# Reshaping a minibinder against RNA polymerase subunit sigma-24

The starting design is a 65-residue minibinder whose two helices lie against RNA polymerase subunit sigma-24 from the PVC group of bacteria.

Target sequence: MAMDERTDPELVRASLDGRQYAYEELVQRHQDAVFGLAVSMTRNREDAADMAQEAFIRAYRKLEQYNPDYSFRSWLLRICANQTKNLFRSRSNRRKMEERHMVQTEIEQDAVEPDFRALEEALAKLPPKLGVPLRLKHMEGLPYDEVAEVLGIGVSAAKMRVLRAKKLLVEYLEP

Starting binder: SRRERKEELREEILEAFDEIDRLDEKLYEMKRSGKASDEEIRDVAMQMRELAPRLFFLLVEMFSL

Here is the predicted structure of the unmutated complex.
Amino acid sequence: MAMDERTDPELVRASLDGRQYAYEELVQRHQDAVFGLAVSMTRNREDAADMAQEAFIRAYRKLEQYNPDYSFRSWLLRICANQTKNLFRSRSNRRKMEERHMVQTEIEQDAVEPDFRALEEALAKLPPKLGVPLRLKHMEGLPYDEVAEVLGIGVSAAKMRVLRAKKLLVEYLEP
Amino acid sequence: SRRERKEELREEILEAFDEIDRLDEKLYEMKRSGKASDEEIRDVAMQMRELAPRLFFLLVEMFSL
Repeated sequence: MAMDERTDPELVRASLDGRQYAYEELVQRHQDAVFGLAVSMTRNREDAADMAQEAFIRAYRKLEQYNPDYSFRSWLLRICANQTKNLFRSRSNRRKMEERHMVQTEIEQDAVEPDFRALEEALAKLPPKLGVPLRLKHMEGLPYDEVAEVLGIGVSAAKMRVLRAKKLLVEYLEP
Repeated sequence: SRRERKEELREEILEAFDEIDRLDEKLYEMKRSGKASDEEIRDVAMQMRELAPRLFFLLVEMFSL
């Protein structure tokens, strides 16, 4: 089987069939999206690392529930976003294990290649109420009704927040 | 020049934002009307989702200049 055949549903099926490498590929493929959402939601890179890791663990445990007719990325991001409730409910014990930047690789060898961090820093300047909807809509490609569902808000509110977020982001692009 | 590249990227970014919103409106109307098949809806949703990585890389480049 050629390794280039890697649709997300095929990797999910392979993972359910016991091929551990398939889930590792799903993690590699989607970790930046999950981490970026987590940073936008927590505005703290250490908390975001924990949140992203937990999202992948939770997704693995629920992997049989994934419907392959729909986007795995959207399903995964929904799992990550739902952790907002858990994060707030357990904010009294937010302390966590060793924070050694385990999720944020300290390997920044490619100074020549485009740096995801510059965009992430720009997005982090947005209020989370605006940055999170923008990321879901325009970075992860969700339709507005799914953005609304993920965030537990109305579709009109999701559209308004994304519009405001785009306006602020475009201002950062001014010459 | 670097200024010219930033202007090109800005235009491409704005165009991608607009196209994504256009496809979202199309998707909403297809779902609401009930006249589109599930496959047609998935195709439009896929087109819209495929623009997200293009927009992402445009933004990454823009903020790297």

On the binder's first helix, Phe17 and Ile20 rest against target His138. Binder Asp21 and Asp24 form salt bridges with target Lys166 and Lys137, respectively, and both hydrogen-bond to target Tyr144. On the second helix, binder Phe56, Leu59, Val60 and Phe63 gather around target Leu119, with Phe63 reaching toward Leu173.

All structures and outcomes here are computed predictions, judged at the binding interface, rather than measurements. Each variant is built on the running best, initially the starting design, and compared with it.

## p.Leu14Ile + p.Phe17Met + p.Phe56Lys

Predicted binding is essentially unchanged, so the starting design stays. Binder Met17 covers target His138 and Lys166 as phenylalanine did, suggesting that a flexible hydrophobic chain can replace the ring. Binder Ile14 settles closer to target Val170, while Lys56 keeps target Phe116 and trades Leu119 for Met139.

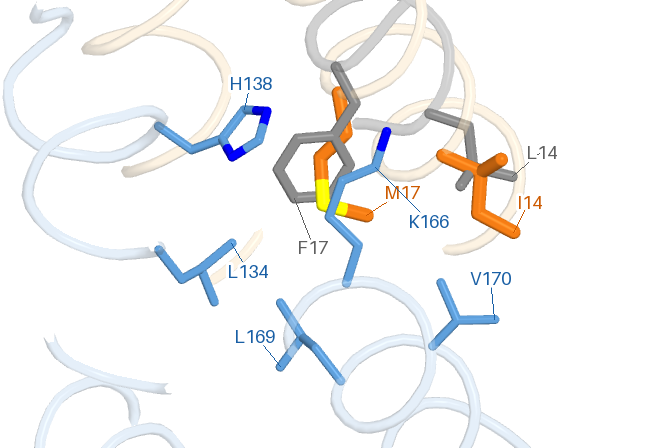
Binder p.Phe17Met and p.Leu14Ile near target His138, Lys166 and Val170, with old side chains gray, new ones orange and target residues blue. Throughout, dashed lines are the polar contacts of just the one model drawn; a bond that most other predictions lack is treated as absent in the text.

## p.Phe17Gln + p.Asp24Ser + p.Leu55Arg + p.Phe56Val

The modelled interaction gets much weaker, and no reliable pose emerges. Binder Phe17 and Leu55, both formerly against target His138, become polar, while serine cannot reproduce binder Asp24's salt bridge to target Lys137. Valine also shrinks the side chain facing target Phe116 and Leu119. Any of these could contribute.

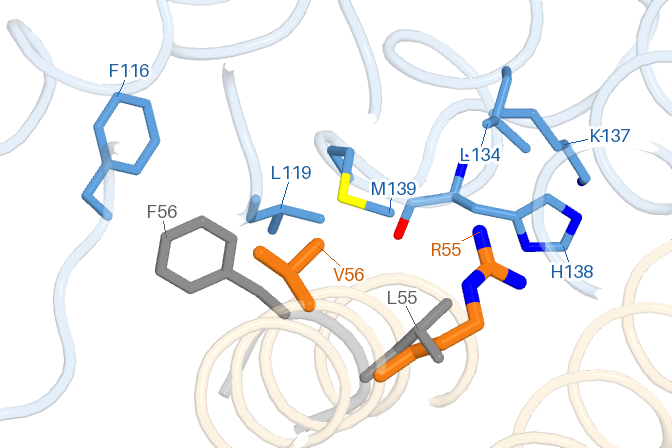
Binder p.Phe56Val and p.Leu55Arg, laid onto the earlier pose, near target Phe116, Leu119 and His138.

## p.Arg10Tyr + p.Arg49Met + p.Phe56Met + p.Leu59Gln

This variant is far less likely to bind, by the model, which cannot place it with confidence. The binder's two arginines only grazed the target, whereas its Phe56 and Leu59 both covered target Leu119. Putting glutamine's polar amide between target Leu119 and Leu169 is a plausible cost.

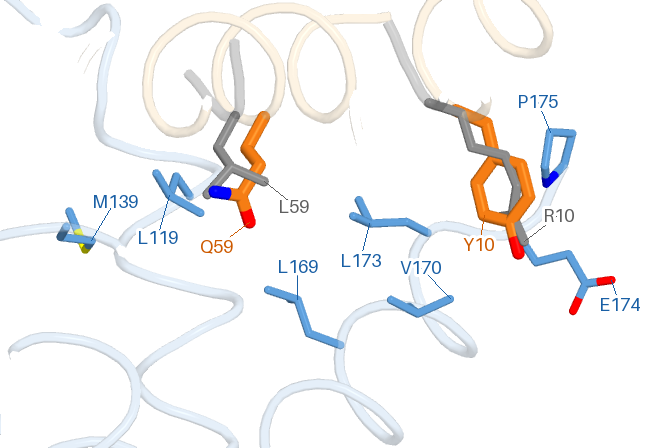
Binder p.Arg10Tyr and p.Leu59Gln near target Leu119, Leu169 and Leu173.

## p.Leu27Lys + p.Phe56Tyr + p.Val60Leu + p.Met62Leu

These changes are predicted to weaken binding sharply. Yet binder Lys27 adds a salt bridge to target Asp145, Tyr56 additionally reaches target Met139, and Leu60 picks up target Phe116. Binder Leu62 keeps methionine's contact with target Leu173. The contacts do not explain the decline.

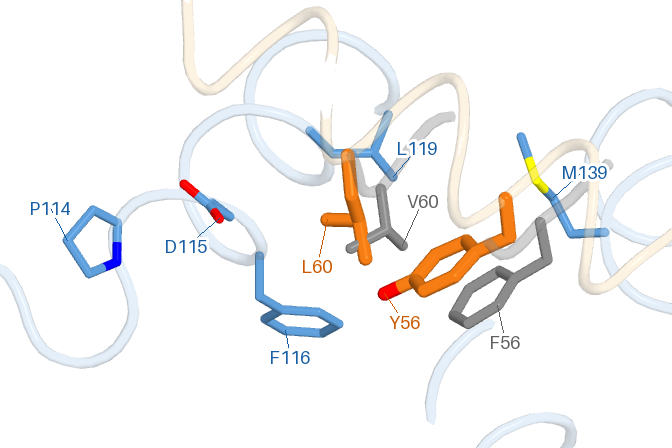
Binder p.Phe56Tyr and p.Val60Leu near target Phe116, Leu119 and Met139.

## p.Met48Leu + p.Arg49His + p.Ser64Phe

Predicted binding falls steeply, leaving no dependable pose. Of the original binder residues, only Met48 made firm contact, with target Pro143. Branched leucine may fit there less well, or phenylalanine may crowd target Asp115, which serine merely brushed.

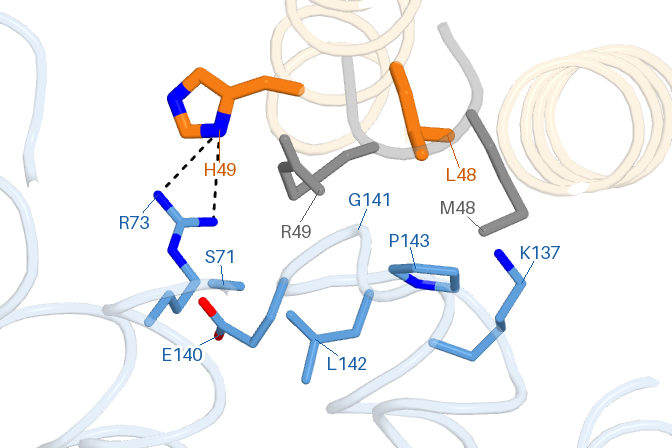
Binder p.Met48Leu and p.Arg49His near target Ser71, Arg73 and Pro143.

## p.Ile20Ala + p.Lys31Arg + p.Leu55Trp + p.Val60Thr

The modelled interaction becomes considerably weaker. Binder Trp55 spreads from target His138 onto Leu134, Met139 and Leu169, and binder Arg31 pairs with target Glu146 as well as Asp145. However, binder Ala20 and Thr60 largely let go of target His138 and Leu119, respectively. Added bulk in one place may not make up for looser packing elsewhere.

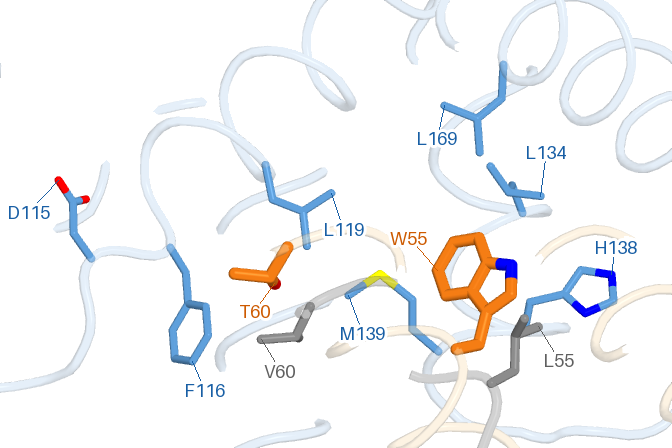
Binder p.Leu55Trp and p.Val60Thr near target Leu119, His138 and Met139.

## p.Arg10Leu + p.Ile20Ser + p.Ala52Gly + p.Phe56Lys

Together these changes are predicted to strengthen binding, and all are carried into a new running best. Binder Ser20 replaces packing against target His138 with hydrogen bonds to Lys137. Binder Lys56 leaves target Phe116 and Leu119 to lie along Met139 and pair with Glu140, using both its hydrocarbon stem and its charged tip. Binder Leu10 and Gly52 make only glancing contact.

The same lysine appeared earlier without a gain or that salt bridge, so its value probably depends on the accompanying changes.

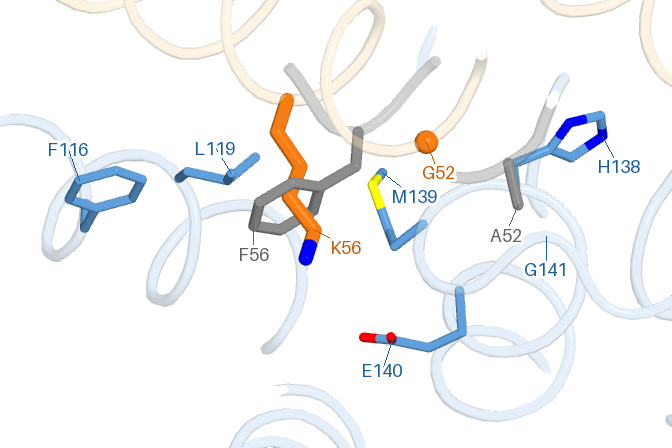
Binder p.Phe56Lys and p.Ala52Gly near target His138, Met139 and Glu140.

## p.Ile13Phe + p.Phe17Tyr + p.Asp24His

By the model, binding becomes much less likely, with no trustworthy pose. Histidine removes the negative charge that binder Asp24 offered target Lys137. Tyrosine adds a hydroxyl where binder Phe17 met target His138 and Lys166, perhaps without a suitable partner. Binder Ile13 had only skimmed target Leu173.

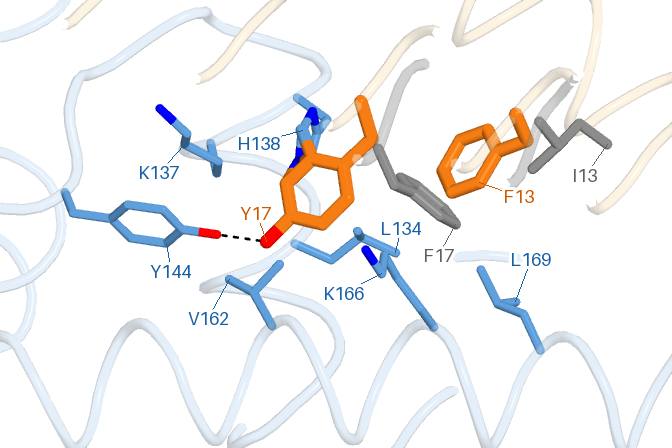
Binder p.Phe17Tyr and p.Ile13Phe near target His138, Lys166 and Leu169.

## p.Phe17Val + p.Leu27Asp + p.Met62Leu

A large loss of binding is predicted, and the binder's placement is uncertain. Valine may be too short to span target His138 and Lys166 as phenylalanine and methionine did. Binder Asp27 puts a charge where leucine covered target Pro143, possibly repelling nearby Asp145. Binder Met62's contact with target Leu173 may also be disturbed.

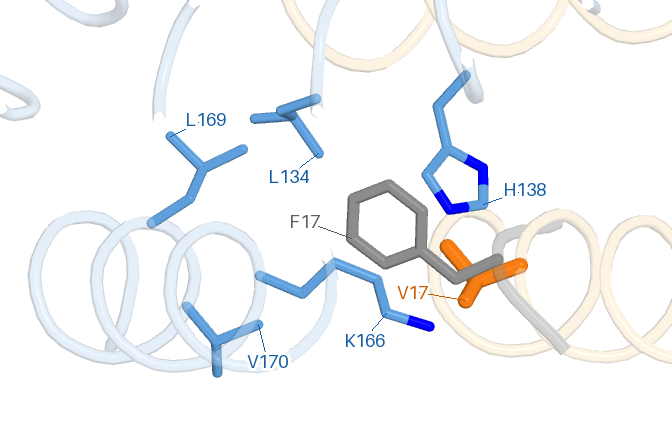
Binder p.Phe17Val, laid onto the earlier pose, near target Leu134, His138 and Lys166.

## p.Asp24Tyr + p.Lys56Tyr + p.Leu59Pro

The modelled interaction is far weaker, and no convincing pose remains. The tyrosines remove the charges that paired with target Lys137 and Glu140. Proline, lacking a backbone amide hydrogen, may also distort the binder's second helix where Leu59 met target Leu119 and Met139.

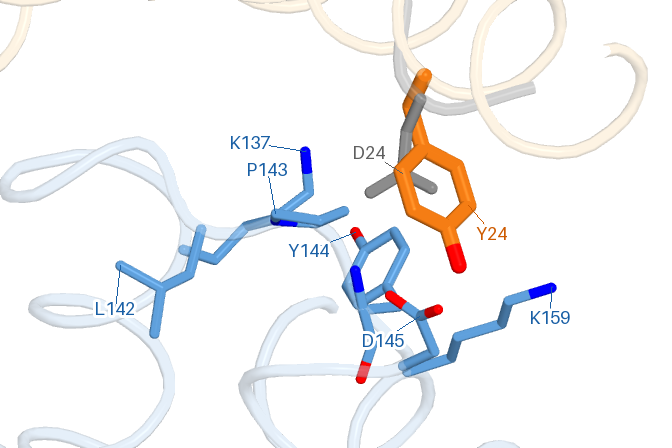
Binder p.Asp24Tyr, laid onto the earlier pose, near target Lys137, Pro143 and Tyr144.

## p.Leu10Asp + p.Asp24Leu + p.Arg49His + p.Phe63Tyr

This combination is predicted to weaken binding greatly, with no settled pose. Histidine could ease the repulsion between binder Arg49 and target Arg73, but leucine sacrifices the salt bridge at binder position 24. Binder Asp10 and Tyr63 also bring polar groups toward the hydrophobic surface around target Leu173.

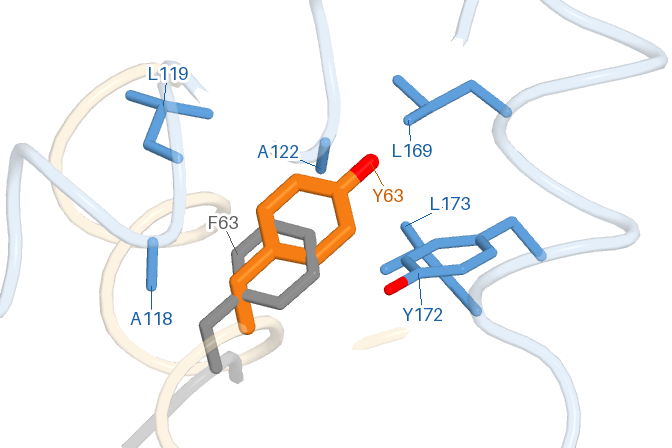
Binder p.Phe63Tyr, laid onto the earlier pose, near target Ala122, Tyr172 and Leu173.

## p.Arg49Ile + p.Leu51Arg + p.Leu59Lys + p.Met62Ile

The variant is much less likely to bind, by the model, and its pose is unresolved. Lysine puts a charge where binder Leu59 covered target Leu119 and Met139. Like the glutamine and proline variants, it suggests that leucine matters here, though none isolates the position. Binder Arg51 adds another charge where leucine brushed target His138.

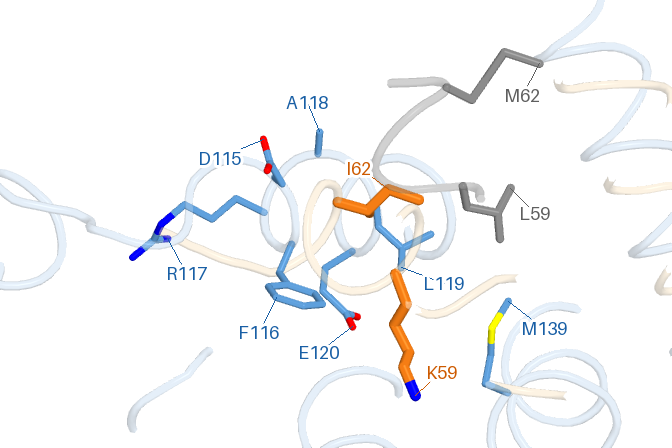
Binder p.Leu59Lys and p.Met62Ile, laid onto the earlier pose, near target Phe116, Leu119 and Met139.

## p.Arg3Gln + p.Leu10Val + p.Leu27Arg + p.Phe63Leu

The modelled interaction holds about level, and the running best stands. Binder Arg27 still covers target Pro143 while adding salt bridges to Asp145 and Glu146. The smaller binder Leu63 retains target Leu119 and Ala122 but loses Ala118, Tyr172 and Leu173. Gains and losses may cancel, while binder positions 3 and 10 had little contact to lose.

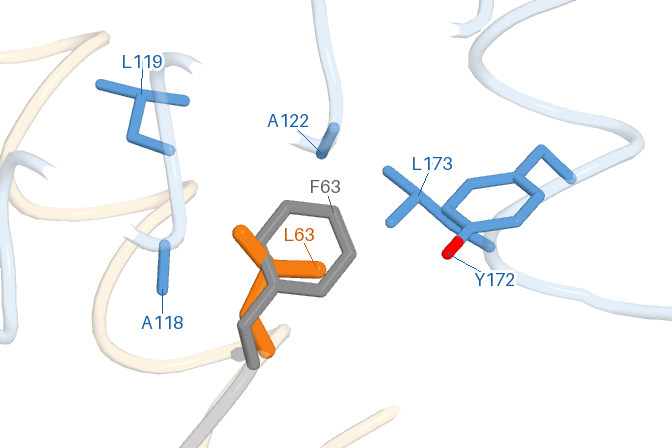
Binder p.Phe63Leu near target Leu119, Ala122, Tyr172 and Leu173.

## p.Met48Phe + p.Arg49Glu + p.Lys56Leu + p.Val60Thr

Here the modelled interaction gets weaker. Binder Phe48 covers more of the target loop around Pro143, but binder Glu49 finds no lasting partner, despite being opposite in charge to target Arg73. Binder Leu56 keeps target Met139 while forfeiting the Glu140 salt bridge, and binder Thr60 loses target Phe116 and Leu119. Those losses plausibly outweigh the extra packing.

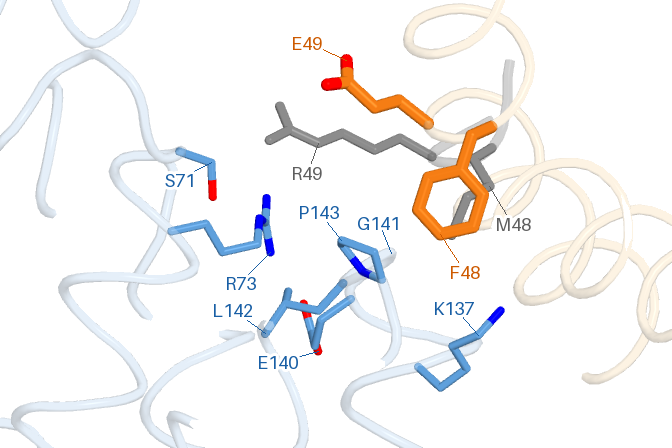
Binder p.Met48Phe and p.Arg49Glu near target Arg73, Gly141 and Pro143.

## p.Asp38Arg + p.Arg42Tyr + p.Arg49Gln + p.Leu55Asn

This variant is more likely to bind, by the model, and becomes the running best with all its changes. Neutral binder Gln49 replaces a repulsive approach to target Arg73 with packing against it and a hydrogen bond to Ser71. Binder Tyr42 rests on target Thr7 and Pro9 and hydrogen-bonds to the Asp8 backbone, where arginine had no steady contact.

Binder Asn55 keeps target Met139 and hydrogen-bonds to the His138 backbone, while binder Arg38 has no stable partner. The gain may come from several polar groups each finding a match.

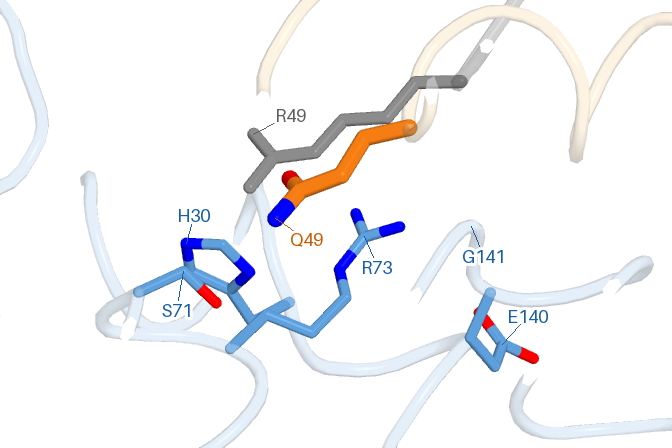
Binder p.Arg49Gln near target Ser71, Arg73 and Gly141.

## p.Glu25Arg + p.Ala45Arg + p.Met62Ala

The modelled interaction gets stronger, and these changes join the running best. Binder Arg45 spans a gap that alanine could not, hydrogen-bonding to the target's Asp69 backbone, lying against Tyr70 and Ser71, and pairing with Glu146. It is the likeliest contributor, though not tested alone. Binder Ala62 still touches target Leu173, and binder position 25 remains without steady contact.

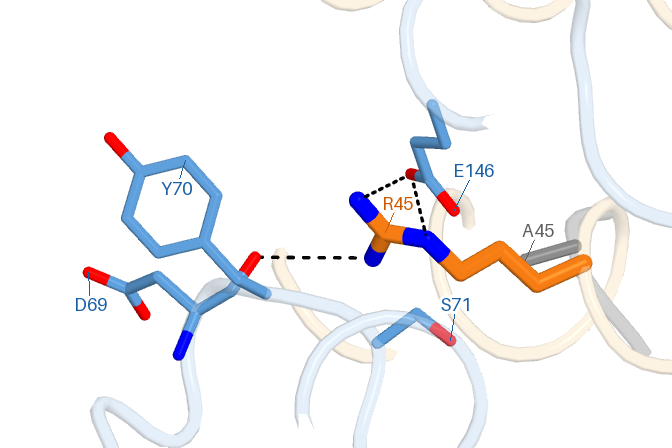
Binder p.Ala45Arg near target Asp69, Tyr70, Ser71 and Glu146.

## p.Leu10Phe + p.Tyr42Arg + p.Gln49Val + p.Phe63Trp

These changes are predicted to weaken binding. Restoring binder Arg42 gives up tyrosine's hold on target Thr7, Asp8 and Pro9, while binder Val49 only grazes target Arg73 and Gly141. Binder Phe10 gains target Leu169, but Trp63 loses it. The larger rings apparently do not compensate for the loosened contacts.

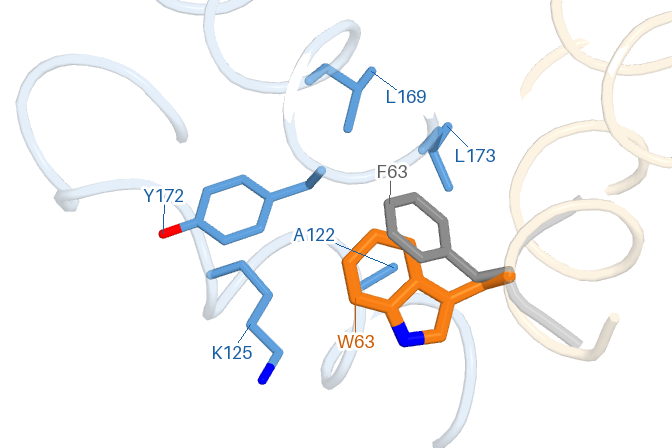
Binder p.Phe63Trp near target Ala122, Lys125, Tyr172 and Leu173.

## p.Lys6Arg + p.Phe17Tyr + p.Asp21Leu + p.Ala62Ile

Predicted binding weakens drastically, and the binder adopts a different pose. Binder Tyr17 leaves the site around target His138 for Phe116, Leu119, Glu120 and Leu123. Binder Leu21 touches target Val39, abandoning aspartate's bonds to Lys137 and Tyr144, and binder positions 6 and 62 lose target Leu173. The original pose may depend on the interactions removed.

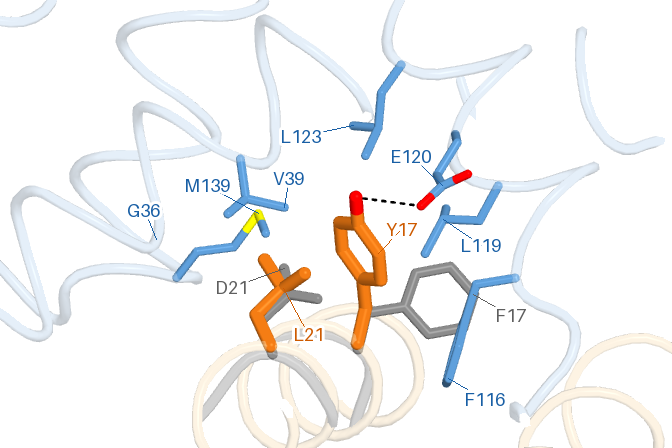
Binder p.Phe17Tyr and p.Asp21Leu near target Val39, Phe116 and Glu120, with the old binder laid onto the new pose.

## The resulting design

The overall best carries p.Arg10Leu + p.Ile20Ser + p.Glu25Arg + p.Asp38Arg + p.Arg42Tyr + p.Ala45Arg + p.Arg49Gln + p.Ala52Gly + p.Leu55Asn + p.Phe56Lys + p.Met62Ala. Its interface is confidently modelled, with binder Arg38 now pairing with target Asp69, and it is predicted to bind far more strongly than the starting design.

Final binder: SRRERKEELLEEILEAFDESDRLDRKLYEMKRSGKASREEIYDVRMQMQELGPRNKFLLVEAFSL

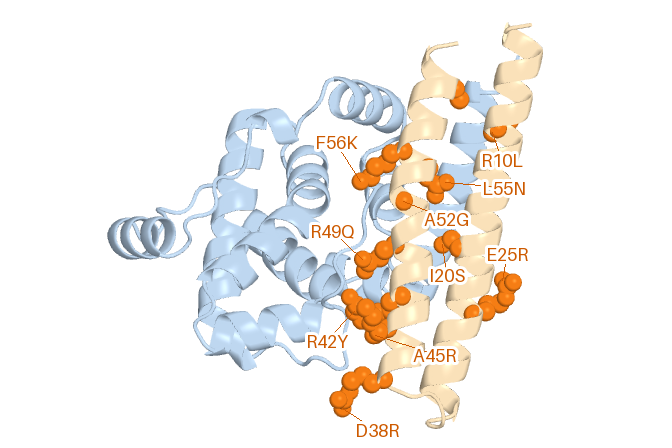
The final complex, with the target pale blue, the binder pale orange and side chains that differ from the start as orange spheres.

## What this target wants from a binder

The predictions favor a hydrophobic core: binder Phe17 against target His138 and Lys166, Leu59 and Val60 against target Leu119, and Phe63 against target Ala122, Tyr172 and Leu173. Methionine at binder position 17 and leucine at 63 appear tolerable.

Around that core, they favor matched polar groups. Binder Ser20, Asp21 and Asp24 engage target Lys137, with both aspartates also bonding to Tyr144. Positive binder Lys31, Arg45 and Lys56 meet target Asp145, Glu146 and Glu140. Binder Tyr42 reaches the target's N-terminal region, neutral Gln49 suits target Arg73, and Asn55 bonds to the target's His138 backbone.

The predictions disfavor replacing binder Asp24, putting polar groups at binder positions 17, 59 or 60, placing proline in the second helix, and adding bulk merely to increase contact. Because the changes always came in groups, each of these preferences remains an inference.